Our starting design is a 65-residue minibinder with three helices, set against methyltransferase-like protein 5. No assay stands behind what follows: both the structures and the effects on binding are computed.

Here is the target: MLYFCFSLAAVLLAAHEQFDDIEGQVCADLGCGCGTFAAGLCSLSADYCFGFDIDSYALKICVDNMDNLEIYNADFVQCDVSKVDKRNSPRLENCVDTVFMNPPFGTKGNKGADISFLSAAIYMSRNTVYSLHKSSTRRFILKKAQQWGVEAEVVAELRFDLPAVYKFHKCETQDVQVDFLRFSKIRRSVA

And here is the starting binder: MIELVQEQSKKAKKGGITIEEAEEALNELIRATREKFGDSEAARLFIRLLEETFELFKSYKEANQ

Modelled complex:
Amino acid sequence: MLYFCFSLAAVLLAAHEQFDDIEGQVCADLGCGCGTFAAGLCSLSADYCFGFDIDSYALKICVDNMDNLEIYNADFVQCDVSKVDKRNSPRLENCVDTVFMNPPFGTKGNKGADISFLSAAIYMSRNTVYSLHKSSTRRFILKKAQQWGVEAEVVAELRFDLPAVYKFHKCETQDVQVDFLRFSKIRRSVA
Amino acid sequence: MIELVQEQSKKAKKGGITIEEAEEALNELIRATREKFGDSEAARLFIRLLEETFELFKSYKEANQ
């Protein structure tokens, strides 16, 4: 998974260089895991980064990682992001400028969770959402964005080698095609 | 920069990777970045991100040993 992590660095740089969505911005990392996006966002001069994950153990790792990297403008919050909306979390509406999310596309069959995360990300962001999705879901994701009235574009198409576990002797990888998508809440043609 | 990572990924052997192999991958990416983009600010930022990514990878490997 090393090159997956290097690819995350590359897409963050693209967001920074091409769209100027990180420097000086308040950012969120939804489903932050071990803090890869959070660390990169801070190193690209985000004003602050908030990492959200339901797994308290992952958040402990995030805190330790930021401390080891001497990053002090990030905080981590235990949160079931799939439940974030106006009814349950009225104070999170438009609370950050830019949201990054890396949903668990290496695990099967939780398609409702992906949409819940994306919906939460759009709700929390004032301006922009960046997310990674399997390329096989591109049409569905773009259709959802249109239904929500946000602009969406594929910024990059990536290929990752993810572990496939054989129970007996070895772990082989499998290729996964992934889109890096940008969603913008600034609509110029809304009636 | 995304193309550089994807090109290097195609050359890499698949399967588990040691910290030593990961450091070699990092150094190859840094070298390729400097060769293609020189000392541009984008190149410097990318190299910084790659180095941070490697440190997180090392930390993860040590926590799961």

The binder gathers around the target's N-terminal helix. Its first helix lies along target Tyr3, Phe6 and Ser7 and reaches the strand carrying Arg159. Its second touches target Leu2, Tyr3 and Phe6. Its third runs from target Glu17, past Leu13 and Ser43, to Asn65. Each step is compared with the best design so far, the baseline.

With Q8L/K14E/A42M, the binder should bind far less avidly than the baseline. Originally Gln8 touches target Tyr3, Lys14 touches Asp161 and Thr173, and Ala42 meets Glu17. The variant has no reliable pose. A glutamate beside target Asp161 could be repelled, but we cannot single out a cause.

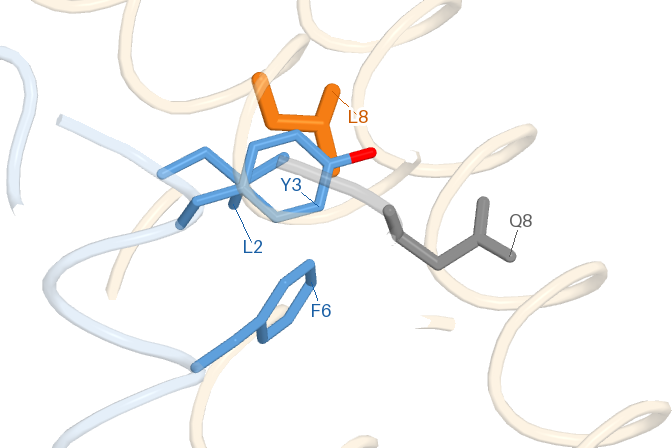
Q8L, laid onto the earlier pose near target Leu2, Tyr3 and Phe6, with the old side chain gray, the new one orange and target residues blue. The close-ups each come from a single predicted structure, whose polar contacts are dashed; the text goes by what most predictions agree on, which may be fewer bonds.

For Q6L/A42Y, the predicted verdict is unfavorable. Binder Gln6 hydrogen-bonds to target Ser7 and the backbone of Arg159. Leucine's side chain cannot do that, and it only grazes the strand. Tyr42 adds contact with target Leu13, but that may not repay the lost bonds.

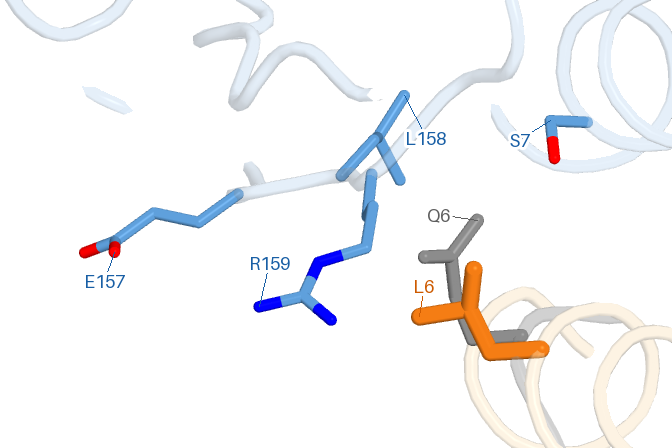
Q6L beside target Ser7, Glu157, Leu158 and Arg159.

The takeaway for Q6E/S9I is that predicted binding deteriorates sharply. No dependable pose emerges. Glutamate lacks the amide group that lets binder Gln6 donate hydrogen bonds, and isoleucine puts a bulky branch where Ser9 meets target Tyr3. Either could be responsible.

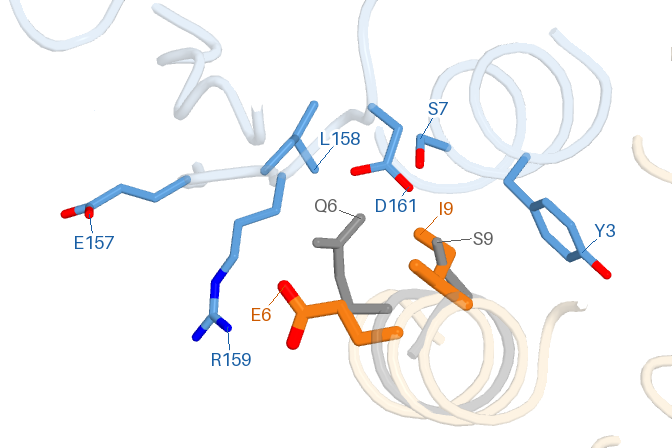
Q6E/S9I near target Tyr3, Ser7, Arg159 and Asp161.

L26Q/L29Y/F57L comes out as a large predicted loss. Binder Leu26 and Leu29 normally cover target Phe6, while Phe57 rests on Leu2. The variant cannot be placed with confidence, perhaps because that hydrophobic cover becomes more polar and changes shape at once.

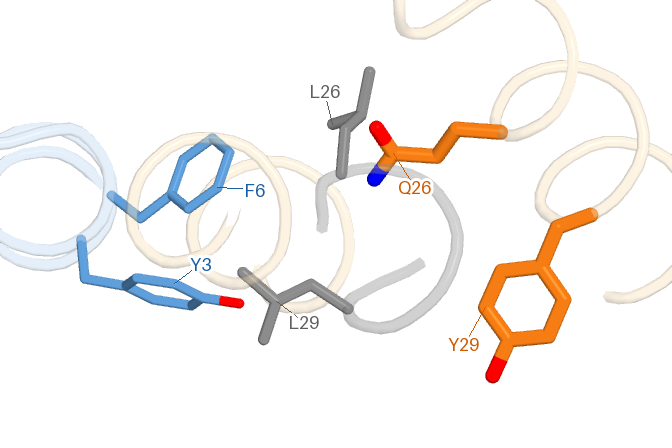
L29Y and L26Q, laid onto the earlier pose by target Tyr3 and Phe6.

G15K/L49F/F57K should also bind much less avidly, and its pose is uncertain. Binder Gly15 sits in a loop with no consistent target contact, but Leu49 fits among target Ala9, Gly40 and Leu44. A ring there may be too large, and Lys57 would bring a charge to the greasy target Leu2.

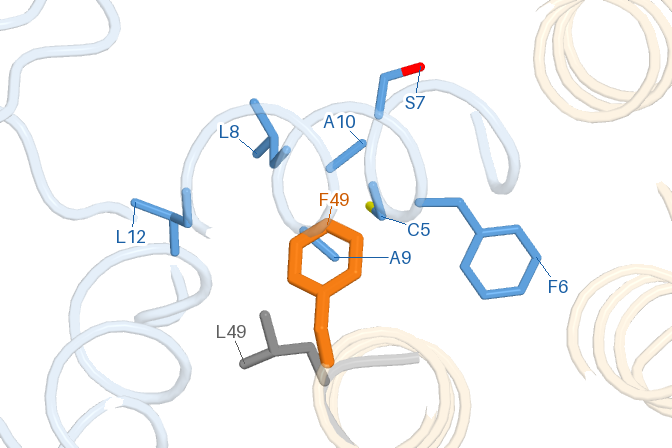
L49F, laid onto the earlier pose near target Phe6, Ala9 and Leu12.

Looking at M1R/A42M, the computed verdict is strongly unfavorable. Again there is no trustworthy pose. Binder Met1 gives up a hydrophobic match with target Leu13, and a long methionine replaces Ala42 beside Glu17. A42M has now featured in two large losses, though never alone.

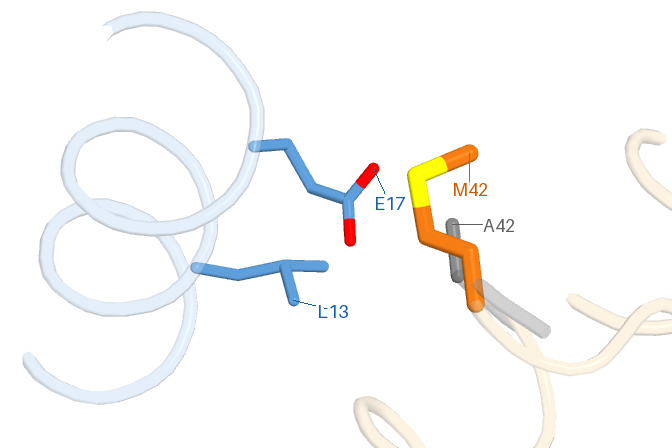
A42M, laid onto the earlier pose beside target Leu13 and Glu17.

With R48M, predicted binding holds steady. Arginine and methionine both lean on target Ser43 from the binder's third helix, suggesting that this contact needs no charge. We keep the baseline.

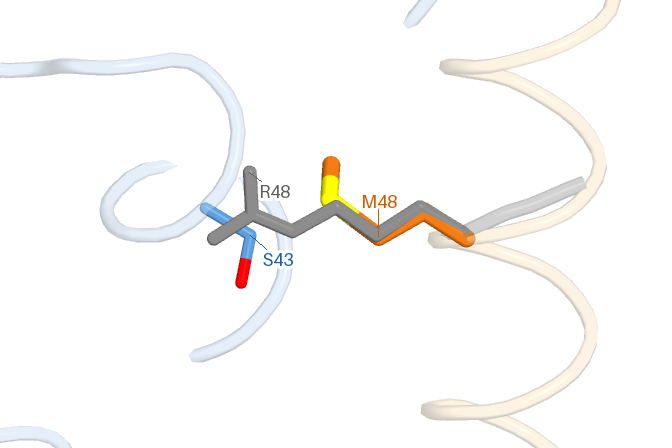
R48M next to target Ser43.

The computed call for K10E/I17N/L56D is a loss. Glu10 removes a like-charge pairing with target Arg159 but hardly reaches it, and binder position 17 stays marginal. Leu56 had rested against target Thr36, Asn65 and Leu69. Aspartate trades that for a hydrogen bond to Asn65, while binder Ser59 loses its own. The missing packing is a plausible cost.

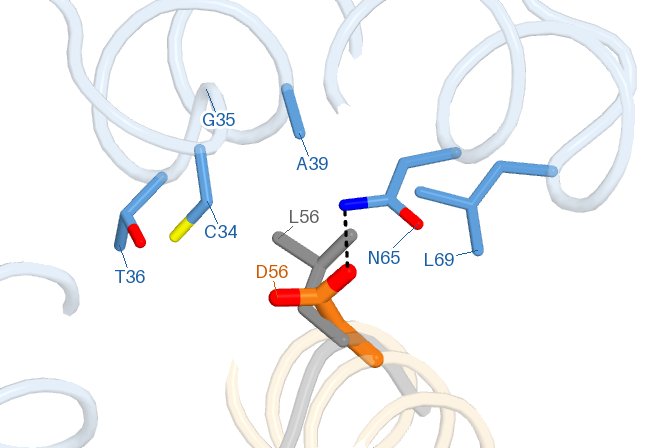
L56D among target Thr36, Asn65 and Leu69.

The binder with S9G should bind about as avidly as the baseline. Glycine only brushes target Tyr3, so the serine's contact appears to contribute little. Ser9 stays.

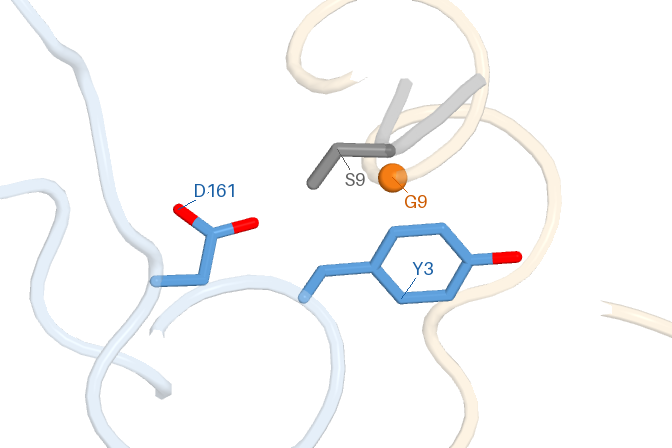
S9G near target Tyr3 and Asp161.

For E52T, the predicted verdict is favorable. Binder Glu52 hydrogen-bonds to target Ser43 and touches Leu69. Threonine keeps the bond and settles against target Ala39 instead. Nearby, binder Leu49 gains target Leu13 and Thr53 gains Thr36, although some other packing slips away. A short, uncharged side chain probably fits this helix face more snugly. E52T enters the baseline.

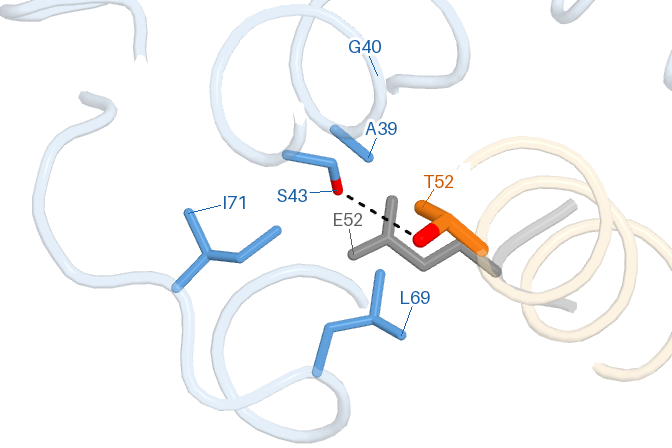
E52T beside target Ala39, Ser43 and Leu69.

Here's the takeaway for L45Y/F46R/S59N: modelled binding deteriorates badly. Tyr45 gains a hydrogen bond to target Glu17, and Arg46 forms a salt bridge with it. But the packing of binder Phe46 on target Ala9 and Ala10 is gone, as is the bond from Ser59 to Asn65. The new polar contacts seem a poor exchange for a well-seated ring.

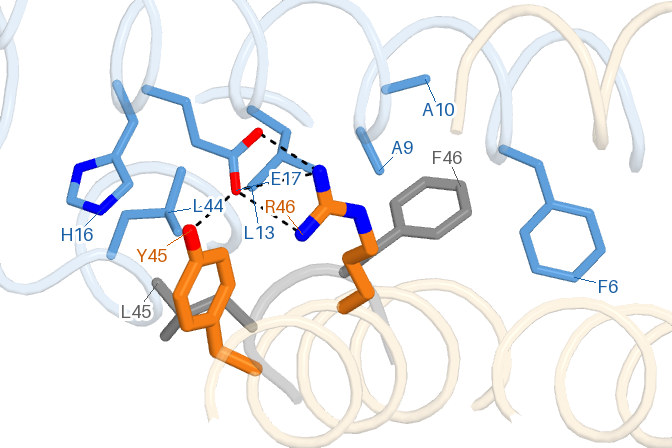
L45Y/F46R near target Ala9, Ala10, Leu13 and Glu17.

The call for A42S/L56V/F57W is a predicted gain. Ser42 turns simple contact with target Glu17 into a hydrogen bond. Val56 shifts from target Asn65 and Leu69 toward Cys34 and Gly35, keeping Thr36. Trp57 keeps target Leu2 and reaches Cys5 in place of Met1, and binder Tyr60 picks up Cys34. A compact branch beside a broad ring may fill this corner better, but the credit is shared. All three changes go forward.

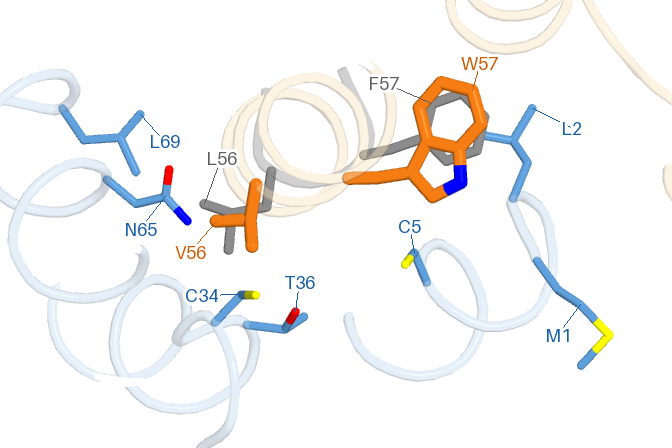
L56V/F57W among target Leu2, Cys5, Cys34 and Thr36.

L26F/L29N/L50I should bind far less avidly than this new baseline. All three binder leucines touch target Phe6. Asn29 and Ile50 still do, but Phe26 finds no stable partner, and the whole pose moves. The leucines may be shaping the binder's core as well as cradling that ring.

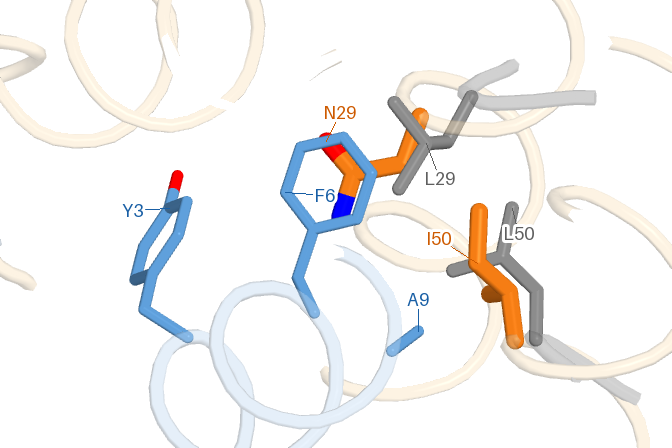
L50I and L29N around target Phe6.

Looking at R48M/S59G, the computed verdict is favorable. Met48 stays against target Ser43, giving up the bond that arginine makes to its backbone in this baseline. Gly59 loses serine's bond to target Asn65, but the backbone of binder Val56 now bonds to that residue, and Gln6 bonds to the backbone of target Glu157. Removing a side chain may let the helix nestle closer. R48M was neutral earlier, which hints at S59G, though the background has changed. We keep both.

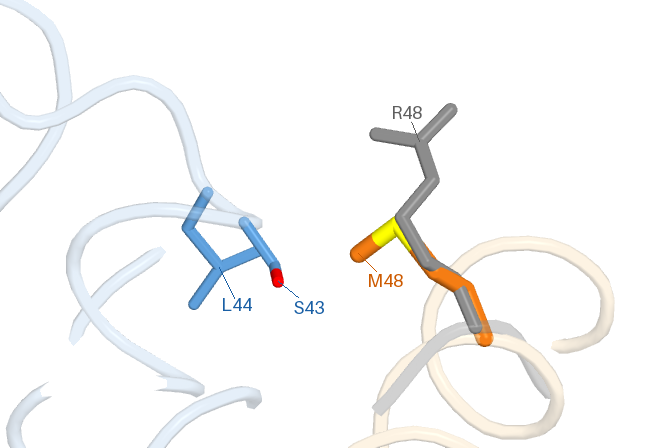
R48M beside target Ser43 and Leu44.

With L29Y/F54I/Y60W, predicted binding deteriorates. Tyr29 and Ile54 still touch target Phe6, Ile54 adds Leu2, and Trp60 still meets Cys34. Elsewhere, binder Lys14 gains a salt bridge to target Asp161, while Val56 loses packing on Asn65. These contacts offer no clear explanation.

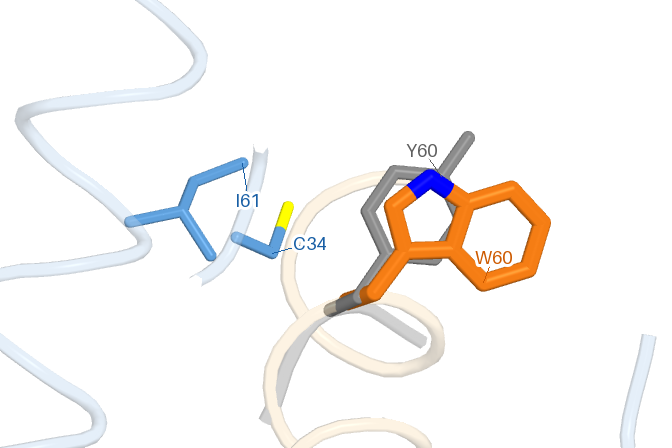
Y60W near target Cys34 and Ile61.

The computed call for L26H/F46Y/L49M is a large loss. His26 stays on target Phe6, Tyr46 adds a hydrogen bond to its backbone, and Met49 extends to Leu12. Yet binder Thr53 lets go of target Cys5 and Ala9, and Phe54 leaves Phe6. Extra length and polarity in this hydrophobic center may unseat the neighbors.

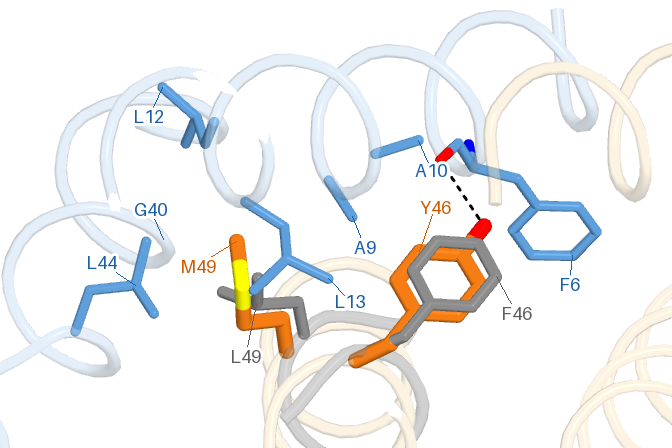
L49M and F46Y near target Phe6, Ala9, Leu12 and Leu13.

The binder with Q8L should bind about as avidly as the baseline. Leucine skims target Tyr3 where glutamine rested on it, and binder Gln6 loses its bond to Glu157. This tolerance suggests that the other changes drove the loss in our first step. Gln8 stays.

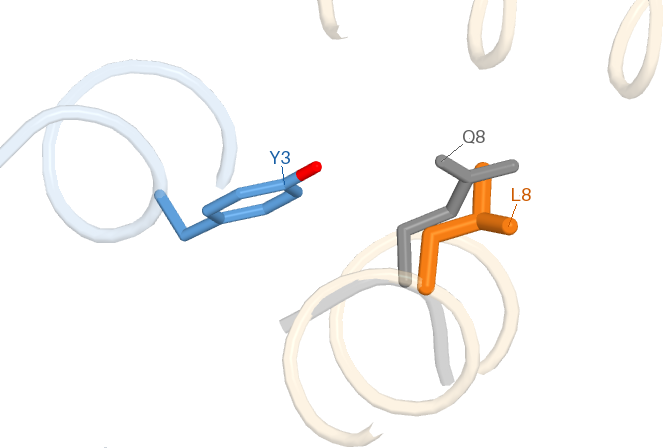
Q8L next to target Tyr3.

For Q8F/A22Y/T52Y, the predicted verdict is strongly unfavorable. Phe8 spreads from target Tyr3 onto Phe6, and Tyr22 from Leu2 onto Cys5 and Phe6. Tyr52 reaches target Ile71 but forfeits threonine's contact with Ala39 and its bond to Ser43. The added rings may crowd the interface, since binder Phe54 also loses target Phe6.

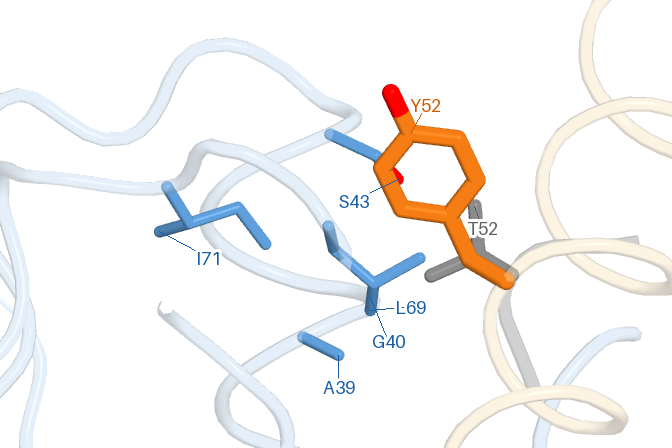
T52Y near target Ala39, Ser43 and Ile71.

The best design overall therefore carries A42S/R48M/E52T/L56V/F57W/S59G, all on the third helix. It is predicted to bind far better than the starting design, with a confidently modelled interface.

Here is its sequence: MIELVQEQSKKAKKGGITIEEAEEALNELIRATREKFGDSESARLFIMLLETTFEVWKGYKEANQ

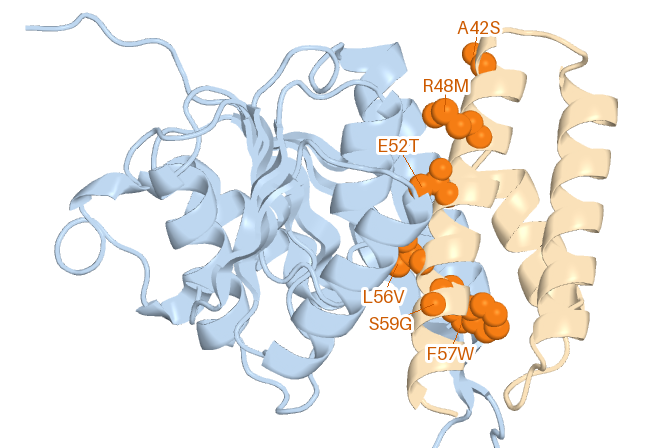
The final complex, with the target pale blue, the binder pale orange and the side chains that differ from the start as orange spheres.

So what does this target want? The predictions favor a hydrophobic sleeve around its N-terminal helix: binder leucines at 26, 29 and 50 and Phe54 around target Phe6, Phe46 over Ala9, Ala10 and Leu13, Leu49 between that helix and Gly40, and a broad aromatic at 57 against Leu2 and Cys5.

Around that sleeve, they favor neutral hydrogen-bonding side chains: binder Gln6 toward the target's strand, Ser42 toward Glu17 and, best supported because it was changed alone, Thr52 toward Ser43. Near target Cys34 and Asn65 they favor small residues, with valine at binder position 56 and glycine at 59. Binder positions 8, 9 and 48 tolerate the single substitutions tried.

The predictions argue against putting charge or polarity into the hydrophobic center, enlarging binder positions 42, 49 and 52, or replacing Gln6, although those warnings come from combined changes. Here, an added hydrogen bond or salt bridge is not expected to make up for disturbed packing.